# Designing a minibinder for flagellar FliJ

Target, the flagellar FliJ protein of Pelagerythrobacter marensis: MSRSRAGSQDLKQLTRLQALRTAREQRKLEDATAAHRKLQDAMKNAEQRHRTASDEAAQALSLNLLDPERMVRLNAILRLCDQAHQQARHDVLRAARREDAARRDWHAADRQRDQLHKRHARLKKKEAEARDTRATLAVIEHLAATSAEER

Starting binder: GIFEFLEEIAELVIQIIKHGKDPSFLKQLKKAIKKAEKEKPKTKEEIKAVIAILDFMIQVLKSKGKKGGDNAKEAIKLLKEYIKKLKKLLKK

Structure prediction before any mutation:
């Protein structure tokens, strides 16, 4: 069947296309890793802001006459910092899952590339062996033909 | 007045944060809340002010209460129960 005849050359093209796909998946993984790291840094900053606000709130509670208006303002700040920290934590978890998914996709592409490379190497070896056999037979036929003419 | 009892409650909240494993401060907090409940707030504005202060204490306990601080969690429950009683007074 003509659709399957194209042995080594078609496999070489498929191997090239798969190598490009693997490189693309590697770039996607690198991007996901960088995004995860950036969000981890943002989470650390949000955690520090919440910690600072918490320390100020506790100090205010321990040192001052209780002023309801001040307590409302400090409570609002503390709630905003807590919300920002919790959102940053969720963003990190989401980024971690995205990185894991990208890693799985890269591994799948890499396995497929390795498989095609092995098939291509095998087929190249068979083609080289066939060429060597044809060259040997051609020499034998020439010698036989030359010997027959001398007789 | 009621605010003097809230100052006592605030001090006990701080002690619970500092000494989270000592249950004596939780016992004292329960007593202090009972004393504060005997004081009837005079106005709706006063009730709202007390709720704001208690809510602030809860937020401090949540943010400064260390992981596994059972006394801090119980203190939050007690303060929420007191807020519930105060909110019922606002509806009347």
């Amino acid at each position: 069947m003509s659709r399957s005849r194209a042995g080594s050359q078609d496999l070489k093209q498929l191997t090239r296309l798969q190598a490009l796909r693997t490189a693309r998946e590697q770039r996607k993984l690198e991007d996901a890793t960088a995004a995860h790291r950036k969000l981890q840094d943002a989470m650390k900053n949000a955690e520090q802001r919440h910690r600072t606000a918490s320390d100020e709130a506790a100090q205010a509670l321990s040192l001052n006459l209780l002023d309801p208006e001040r307590m409302v303002r400090l409570n609002a700040i503390l709630r905003l910092c807590d919300q920002a920290h919790q959102q940053a934590r969720h963003d990190v978890l989401r980024a971690a899952r995205r990185e894991d998914a990208a890693r799985r996709d890269w591994h799948a592409a890499d396995r497929q590339r390795d498989q095609l490379h092995k098939r291509h190497a095998r087929l190249k070896k068979k083609e080289a062996e066939a060429r060597d056999t044809r060259a040997t037979l051609a020499v034998i036929e020439h010698l036989a033909a030359t010997s027959a003419e001398e007789r | 007045g009621i605010f003097e009892f809230l100052e006592e409650i605030a001090e006990l909240v701080i002690q619970i944060i500092k000494h989270g494993k000592d249950p004596s401060f939780l016992k004292q907090l329960k007593k202090a809340i009972k004393k504060a409940e005997k004081e009837k707030p005079k106005t709706k504005e006063e009730i709202k002010a007390v709720i704001a202060i208690l809510d602030f204490m809860i937020q401090v306990l949540k943010s400064k209460g260390k992981k596994g601080g059972d006394n801090a969690k119980e203190a939050i429950k007690l303060l929420k129960e007191y807020i519930k009683k105060l909110k019922k007074l606002l509806k009347k």

All structures and binding changes here are computed predictions, not measurements.

## Helix 3 and the face around target Asn75

Round 1. Which way does the binder change Asp55→Gly shift affinity?

Prediction: Neither way; affinity likely stays about the same. Both residues only graze the target's Asn75, so little contact is at stake. The starting design remains the parent, the best design so far.

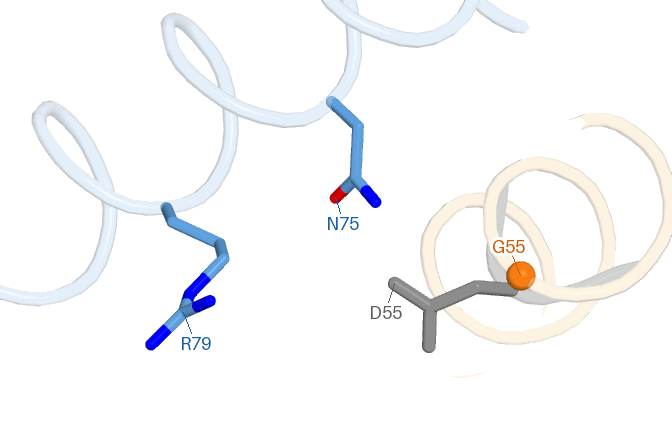
Asp55→Gly near target Asn75 and Arg79, with the old side chain gray, the new one orange and target residues blue. Only one of the repeated predictions is pictured each time, with dashes for its possible hydrogen bonds; the text goes by what most predictions agree on, which may be fewer bonds.

Round 2. What is the net effect of Phe56→Val with Lys92→Gln?

Prediction: A net gain in binding, making this the new parent. Val56 keeps the ring's contacts with target Leu61, Met71, Leu74 and Asn75, trading Ala57 for Leu78. Binder Ala52 also reaches target Val72, while binder Ile53 leaves target Pro68. Position 92 makes no steady contact, so a better fit for valine is the likelier cause, though neither change is tested alone.

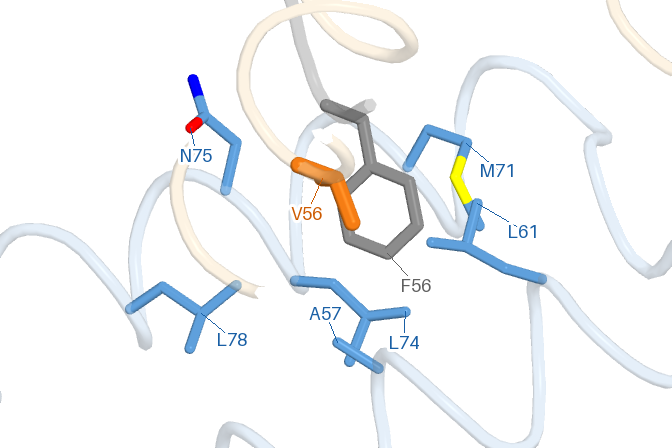
Phe56→Val among target Ala57, Leu61, Met71, Leu74, Asn75 and Leu78.

## Helices 1 and 3 around target Leu61 and Leu66

Round 3. Can Phe3→Leu with Glu7→Met be regarded as beneficial?

Prediction: No, the pair is about neutral, and the parent stays. On helix 1, position 3 shifts from target Pro68 to Leu66, while Met7 lies against target Asn64 and Leu66 as glutamate does.

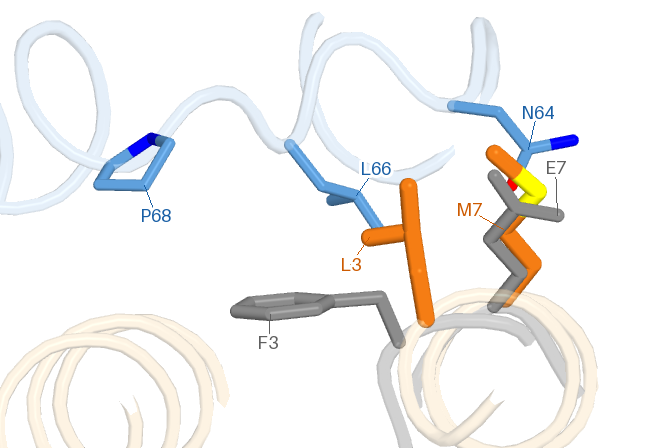
Phe3→Leu and Glu7→Met beside target Asn64, Leu66 and Pro68.

Round 4. Any binding benefit from Ile14→Phe with Met57→Ile?

Prediction: None; the pair is a liability and is dropped. Phe14 keeps target Ala58 and Leu61 and adds Ser62, and Ile57 still meets Leu61. Binder Ala10 loses that leucine, however, perhaps because the new shapes crowd it.

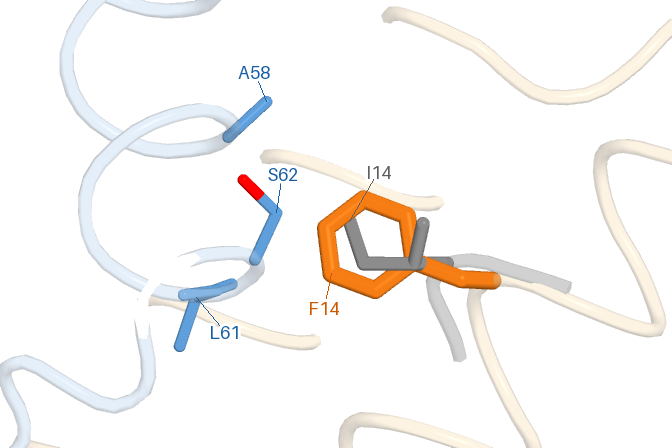
Ile14→Phe against target Ala58, Leu61 and Ser62.

Round 5. In which direction do Glu7→Gln and Met57→Pro move affinity?

Prediction: Downward, so the parent stays. Gln7 keeps target Leu66 but loses Asn64. Pro57 still touches target Leu61, but proline lacks a backbone amide hydrogen and may distort helix 3.

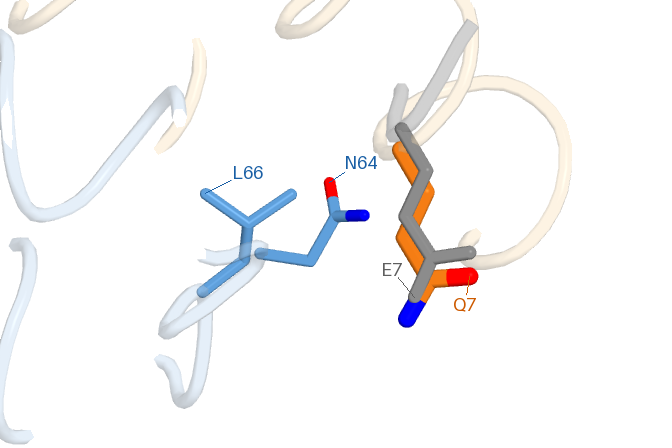
Glu7→Gln beside target Asn64 and Leu66.

Round 6. What is the net effect of Val56→Ser?

Prediction: A large loss in binding, and the change is discarded. Valine nestles among target Leu61, Met71, Leu74, Asn75 and Leu78, whereas the serine variant cannot be placed reliably. A small polar side chain probably leaves this mostly hydrophobic patch poorly covered.

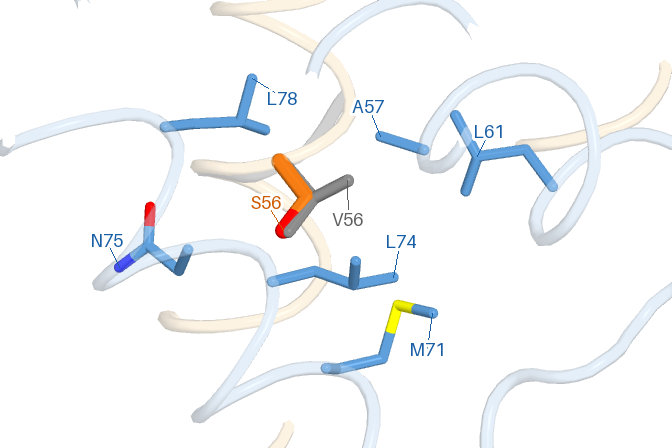
Val56→Ser, overlaid on the parent's pose, among target Ala57, Leu61, Met71, Leu74, Asn75 and Leu78.

Round 7. Do Glu7→Asp and Val60→His help engage the target?

Prediction: No, they are strongly detrimental and are dropped. How this variant binds is uncertain. Val60 fits against target Ala57, Ala58 and Leu61, where histidine may be too large and polar. The shorter Asp7 could also fall short of target Asn64 and Leu66.

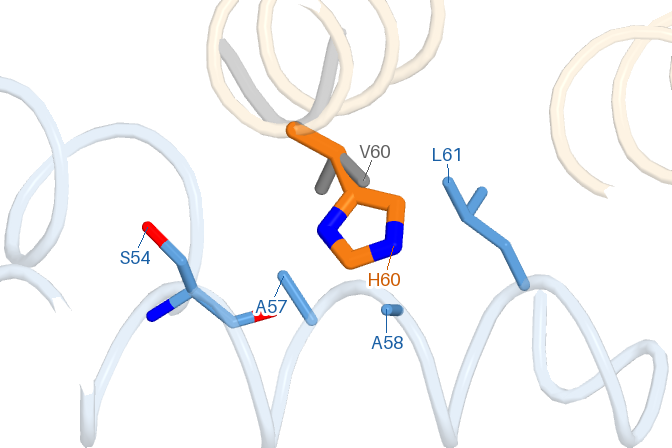
Val60→His, overlaid on the parent's pose, near target Ser54, Ala57, Ala58 and Leu61.

Round 8. Any benefit from Glu7→Leu alone?

Prediction: None; binding weakens, so glutamate stays. Both side chains touch target Asn64 and Leu66, leaving the loss unexplained by contacts.

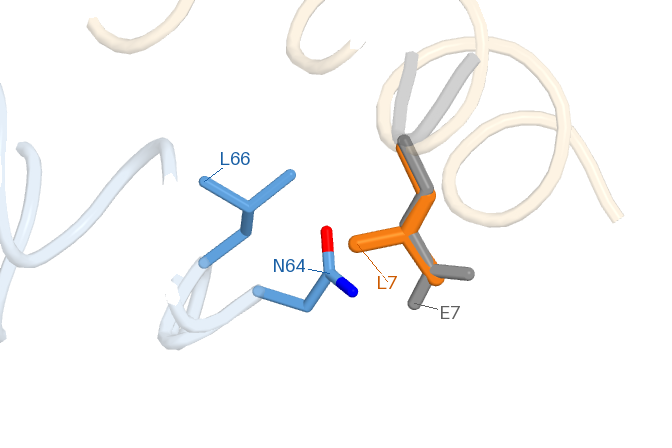
Glu7→Leu beside target Asn64 and Leu66.

Round 9. Which way do Ala10→Thr and Ser63→Thr shift affinity?

Prediction: Sharply downward; neither is kept. Ala10 touches target Leu61 and Leu66, but Thr10 retains only Leu61. On helix 3, Thr63 preserves the hydrogen bond to target Ser54 and also presses against it. Added bulk at either site may disturb a close fit.

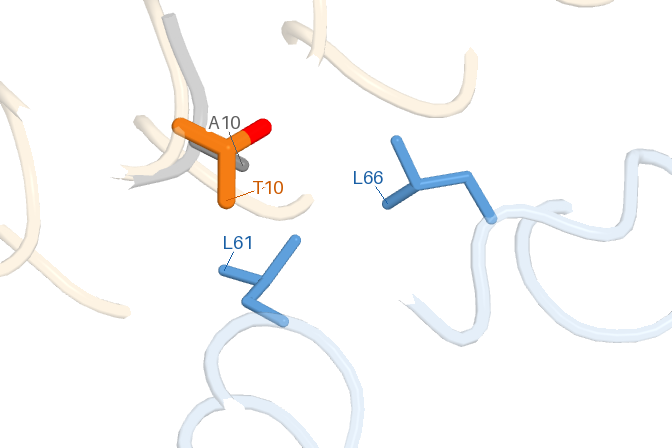
Ala10→Thr near target Leu61 and Leu66.

Round 10. What is the net effect of Phe3→Arg?

Prediction: A net gain in binding, giving a new parent. Phenylalanine rests on target Pro68, while arginine lies along Leu66 and hydrogen-bonds to the backbone of Asn64. A long side chain with a donor tip plausibly suits this loop, where backbone carbonyls can be exposed. The gain comes despite lost contacts at binder Glu7, Ala52 and Val56.

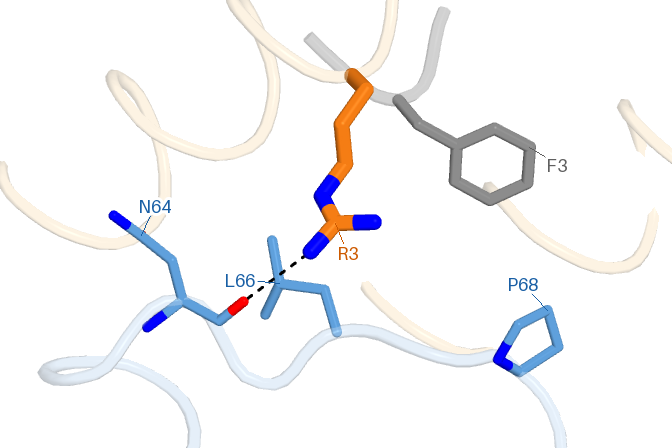
Phe3→Arg beside target Asn64, Leu66 and Pro68.

## The rim of the hydrophobic patch

Round 11. Can Ile14→Tyr with Asp55→Arg be considered beneficial?

Prediction: No, the pair is detrimental and is dropped. Arg55 comes closer to target Asn75, but Tyr14 gives up isoleucine's contacts with target Ala58 and Leu61 and merely brushes Ser62. That lost packing may explain the decline.

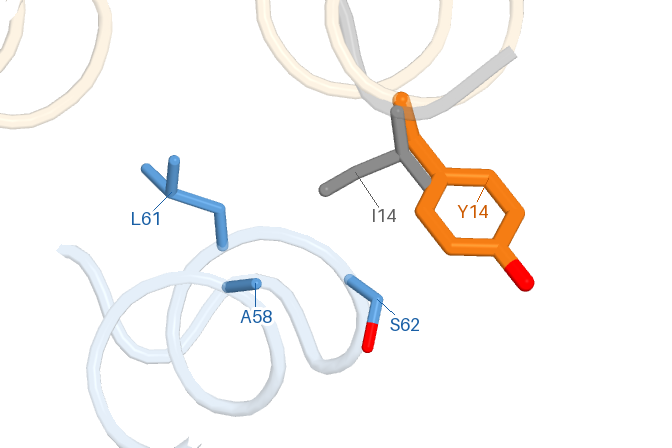
Ile14→Tyr near target Ala58, Leu61 and Ser62.

Round 12. Any binding benefit from Asp55→Glu with Gln59→Lys?

Prediction: Yes, a benefit, and this becomes the parent. Asp55 only skims target Asn75 and Arg79, whereas Glu55 hydrogen-bonds to Asn75. Lys59 bonds to it too, keeps glutamine's contact with target Leu78 and adds Arg79. Binder Ala52 also settles against target Met71 and Val72. Longer reach probably helps, though the credit cannot be divided.

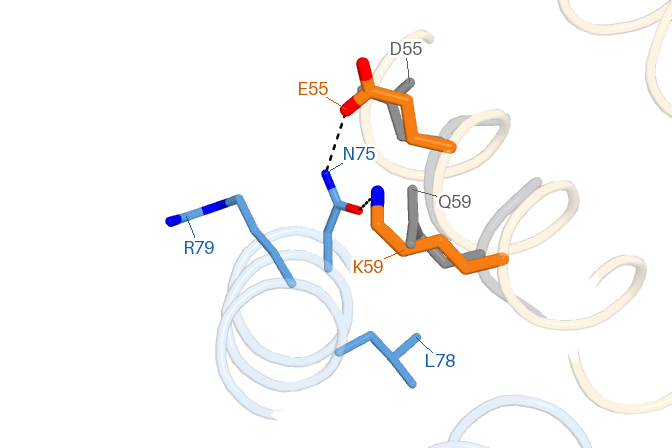
Asp55→Glu and Gln59→Lys near target Asn75, Leu78 and Arg79.

Round 13. In which direction do Ala10→Gln and Glu55→Gln move affinity?

Prediction: Steeply downward, so the parent stays. Gln55 keeps the bond to target Asn75, and Gln10 retains target Leu61 while adding hydrogen bonds to the backbone of Leu61 and Leu63. Yet binder Glu7, Ile14 and Ala49 lose target Asn64, Ala58 and Pro68, respectively. The larger residue at 10 may shift the binder, although the charge lost at 55 could also matter.

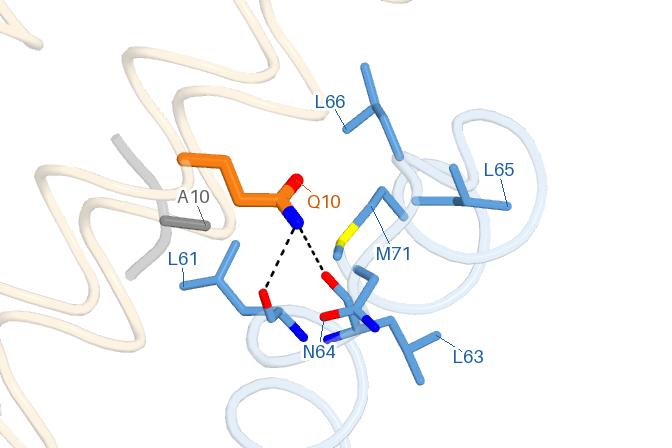
Ala10→Gln near target Leu61, Leu63, Asn64, Leu65, Leu66 and Met71.

Round 14. What is the net effect of Glu11→Lys with Met57→Gly?

Prediction: Essentially no effect on binding, and the parent stays. Position 11, on helix 1, remains marginal near target Ser62. Gly57 gives up most of methionine's contact with target Leu61, suggesting that this contact is dispensable or offset, perhaps by binder Ala10 regaining target Leu66.

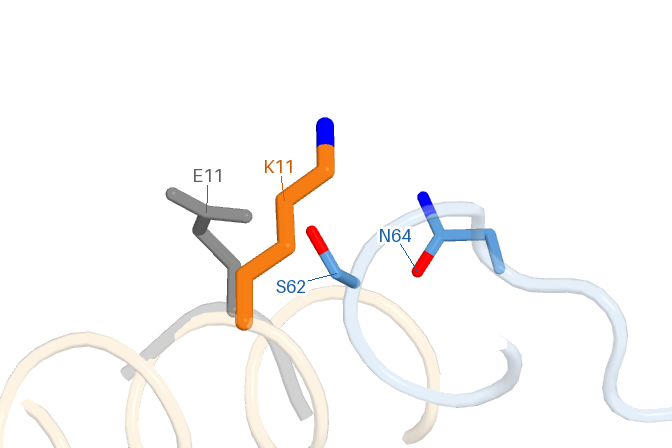
Glu11→Lys near target Ser62 and Asn64.

## Around target Leu66 and Met71

Round 15. Do Leu6→Gln and Ile53→Phe improve engagement of the target?

Prediction: No, they are highly detrimental and are discarded. No dependable binding arrangement emerges. In the parent, Leu6 only grazes target Leu66, while Ile53 sits against Leu66 and Met71. A ring may not fit there, and a polar residue at 6 might unsettle the binder's own packing.

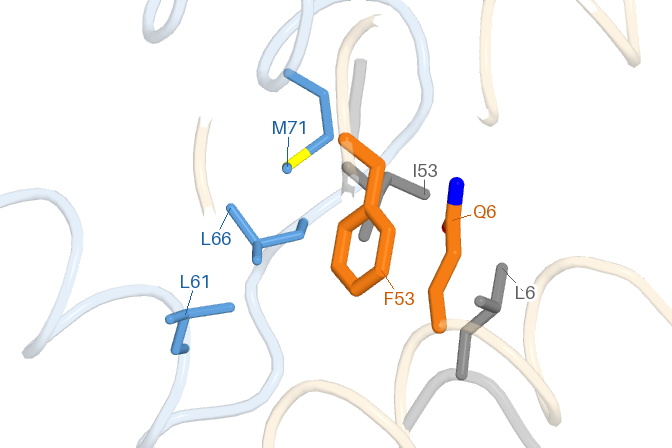
Leu6→Gln and Ile53→Phe near target Leu61, Leu66 and Met71.

Round 16. Any benefit from Ala52→Asn with Ile83→Val?

Prediction: None; the pair is a severe liability and is dropped. Ala52 tucks against target Met71 and Val72, but Asn52 leaves both and just brushes Asn75. Binder Ile53 also loses target Leu66. Position 83, on helix 4, has no steady target contact, so the larger, polar asparagine is the likelier cause.

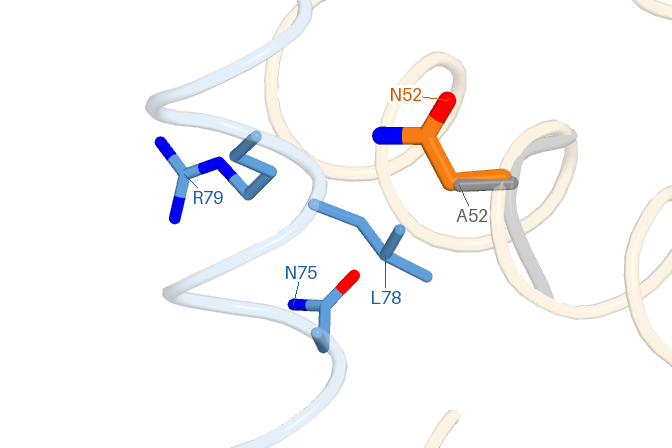
Ala52→Asn near target Asn75, Leu78 and Arg79, with the parent overlaid on the variant's pose.

Round 17. Which way do Arg3→Gly and Ile14→Leu shift affinity?

Prediction: Downward; the parent stays. Gly3 loses arginine's contact with target Leu66, as does binder Ile53. Leu14 keeps target Leu61 and Ser62 but loses Ala58. Thinner packing at either site could be responsible.

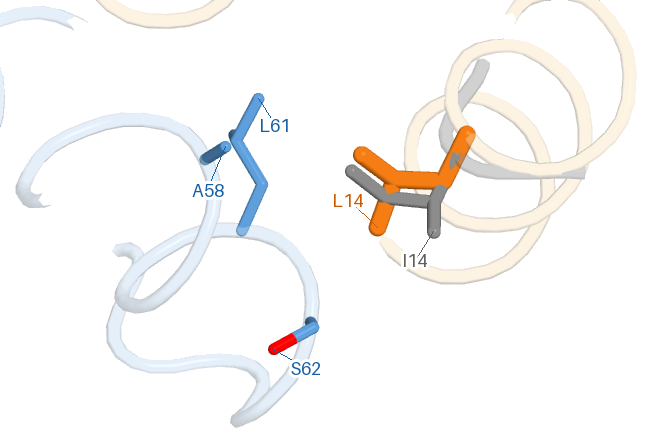
Ile14→Leu near target Ala58, Leu61 and Ser62.

## What this target wants from a binder

The best design comes from round 12. It carries Phe3→Arg, Asp55→Glu, Phe56→Val, Gln59→Lys and Lys92→Gln, and is predicted to bind far better than the start, with a confidently modelled interface.

Final binder: GIREFLEEIAELVIQIIKHGKDPSFLKQLKKAIKKAEKEKPKTKEEIKAVIAILEVMIKVLKSKGKKGGDNAKEAIKLLKEYIKKLKKLLKQ

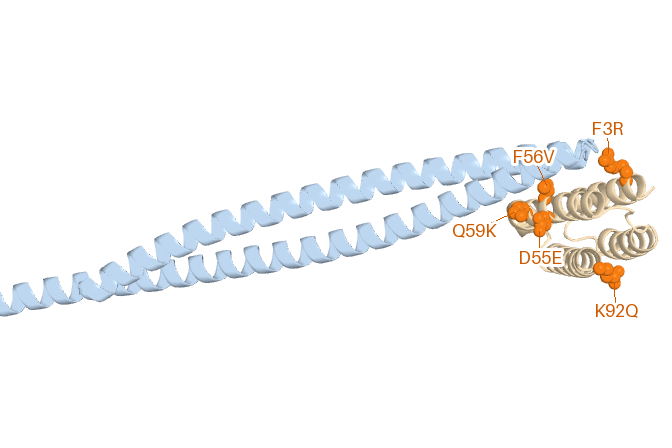
The final complex, with the target pale blue, the binder pale orange and side chains that differ from the start as orange spheres.

The predictions favor compact hydrophobic side chains at the center. Binder Val56 covers target Leu61, Met71, Leu74 and Asn75, flanked by binder Ile53 and Val60, with Ile14 against target Ala58, Leu61 and Ser62. Alanine appears to suit the close approaches at binder positions 10 and 52.

At the edges, they favor long polar side chains: binder Arg3 and Glu7 along the target loop at Asn64 and Leu66, and binder Glu55 and Lys59 hydrogen-bonding to target Asn75. Binder Ser63 bonds to target Ser54, and binder Lys64 forms a salt bridge with target Asp55, though neither is tested alone.

The clearest things to avoid in the binder are serine at 56 and leucine at 7. Paired changes also argue, less directly, against larger residues at 10 and 52, rings at 14, 53 and 60, and proline within helix 3. Extra hydrogen bonds do not guarantee a predicted gain when the surrounding packing shifts.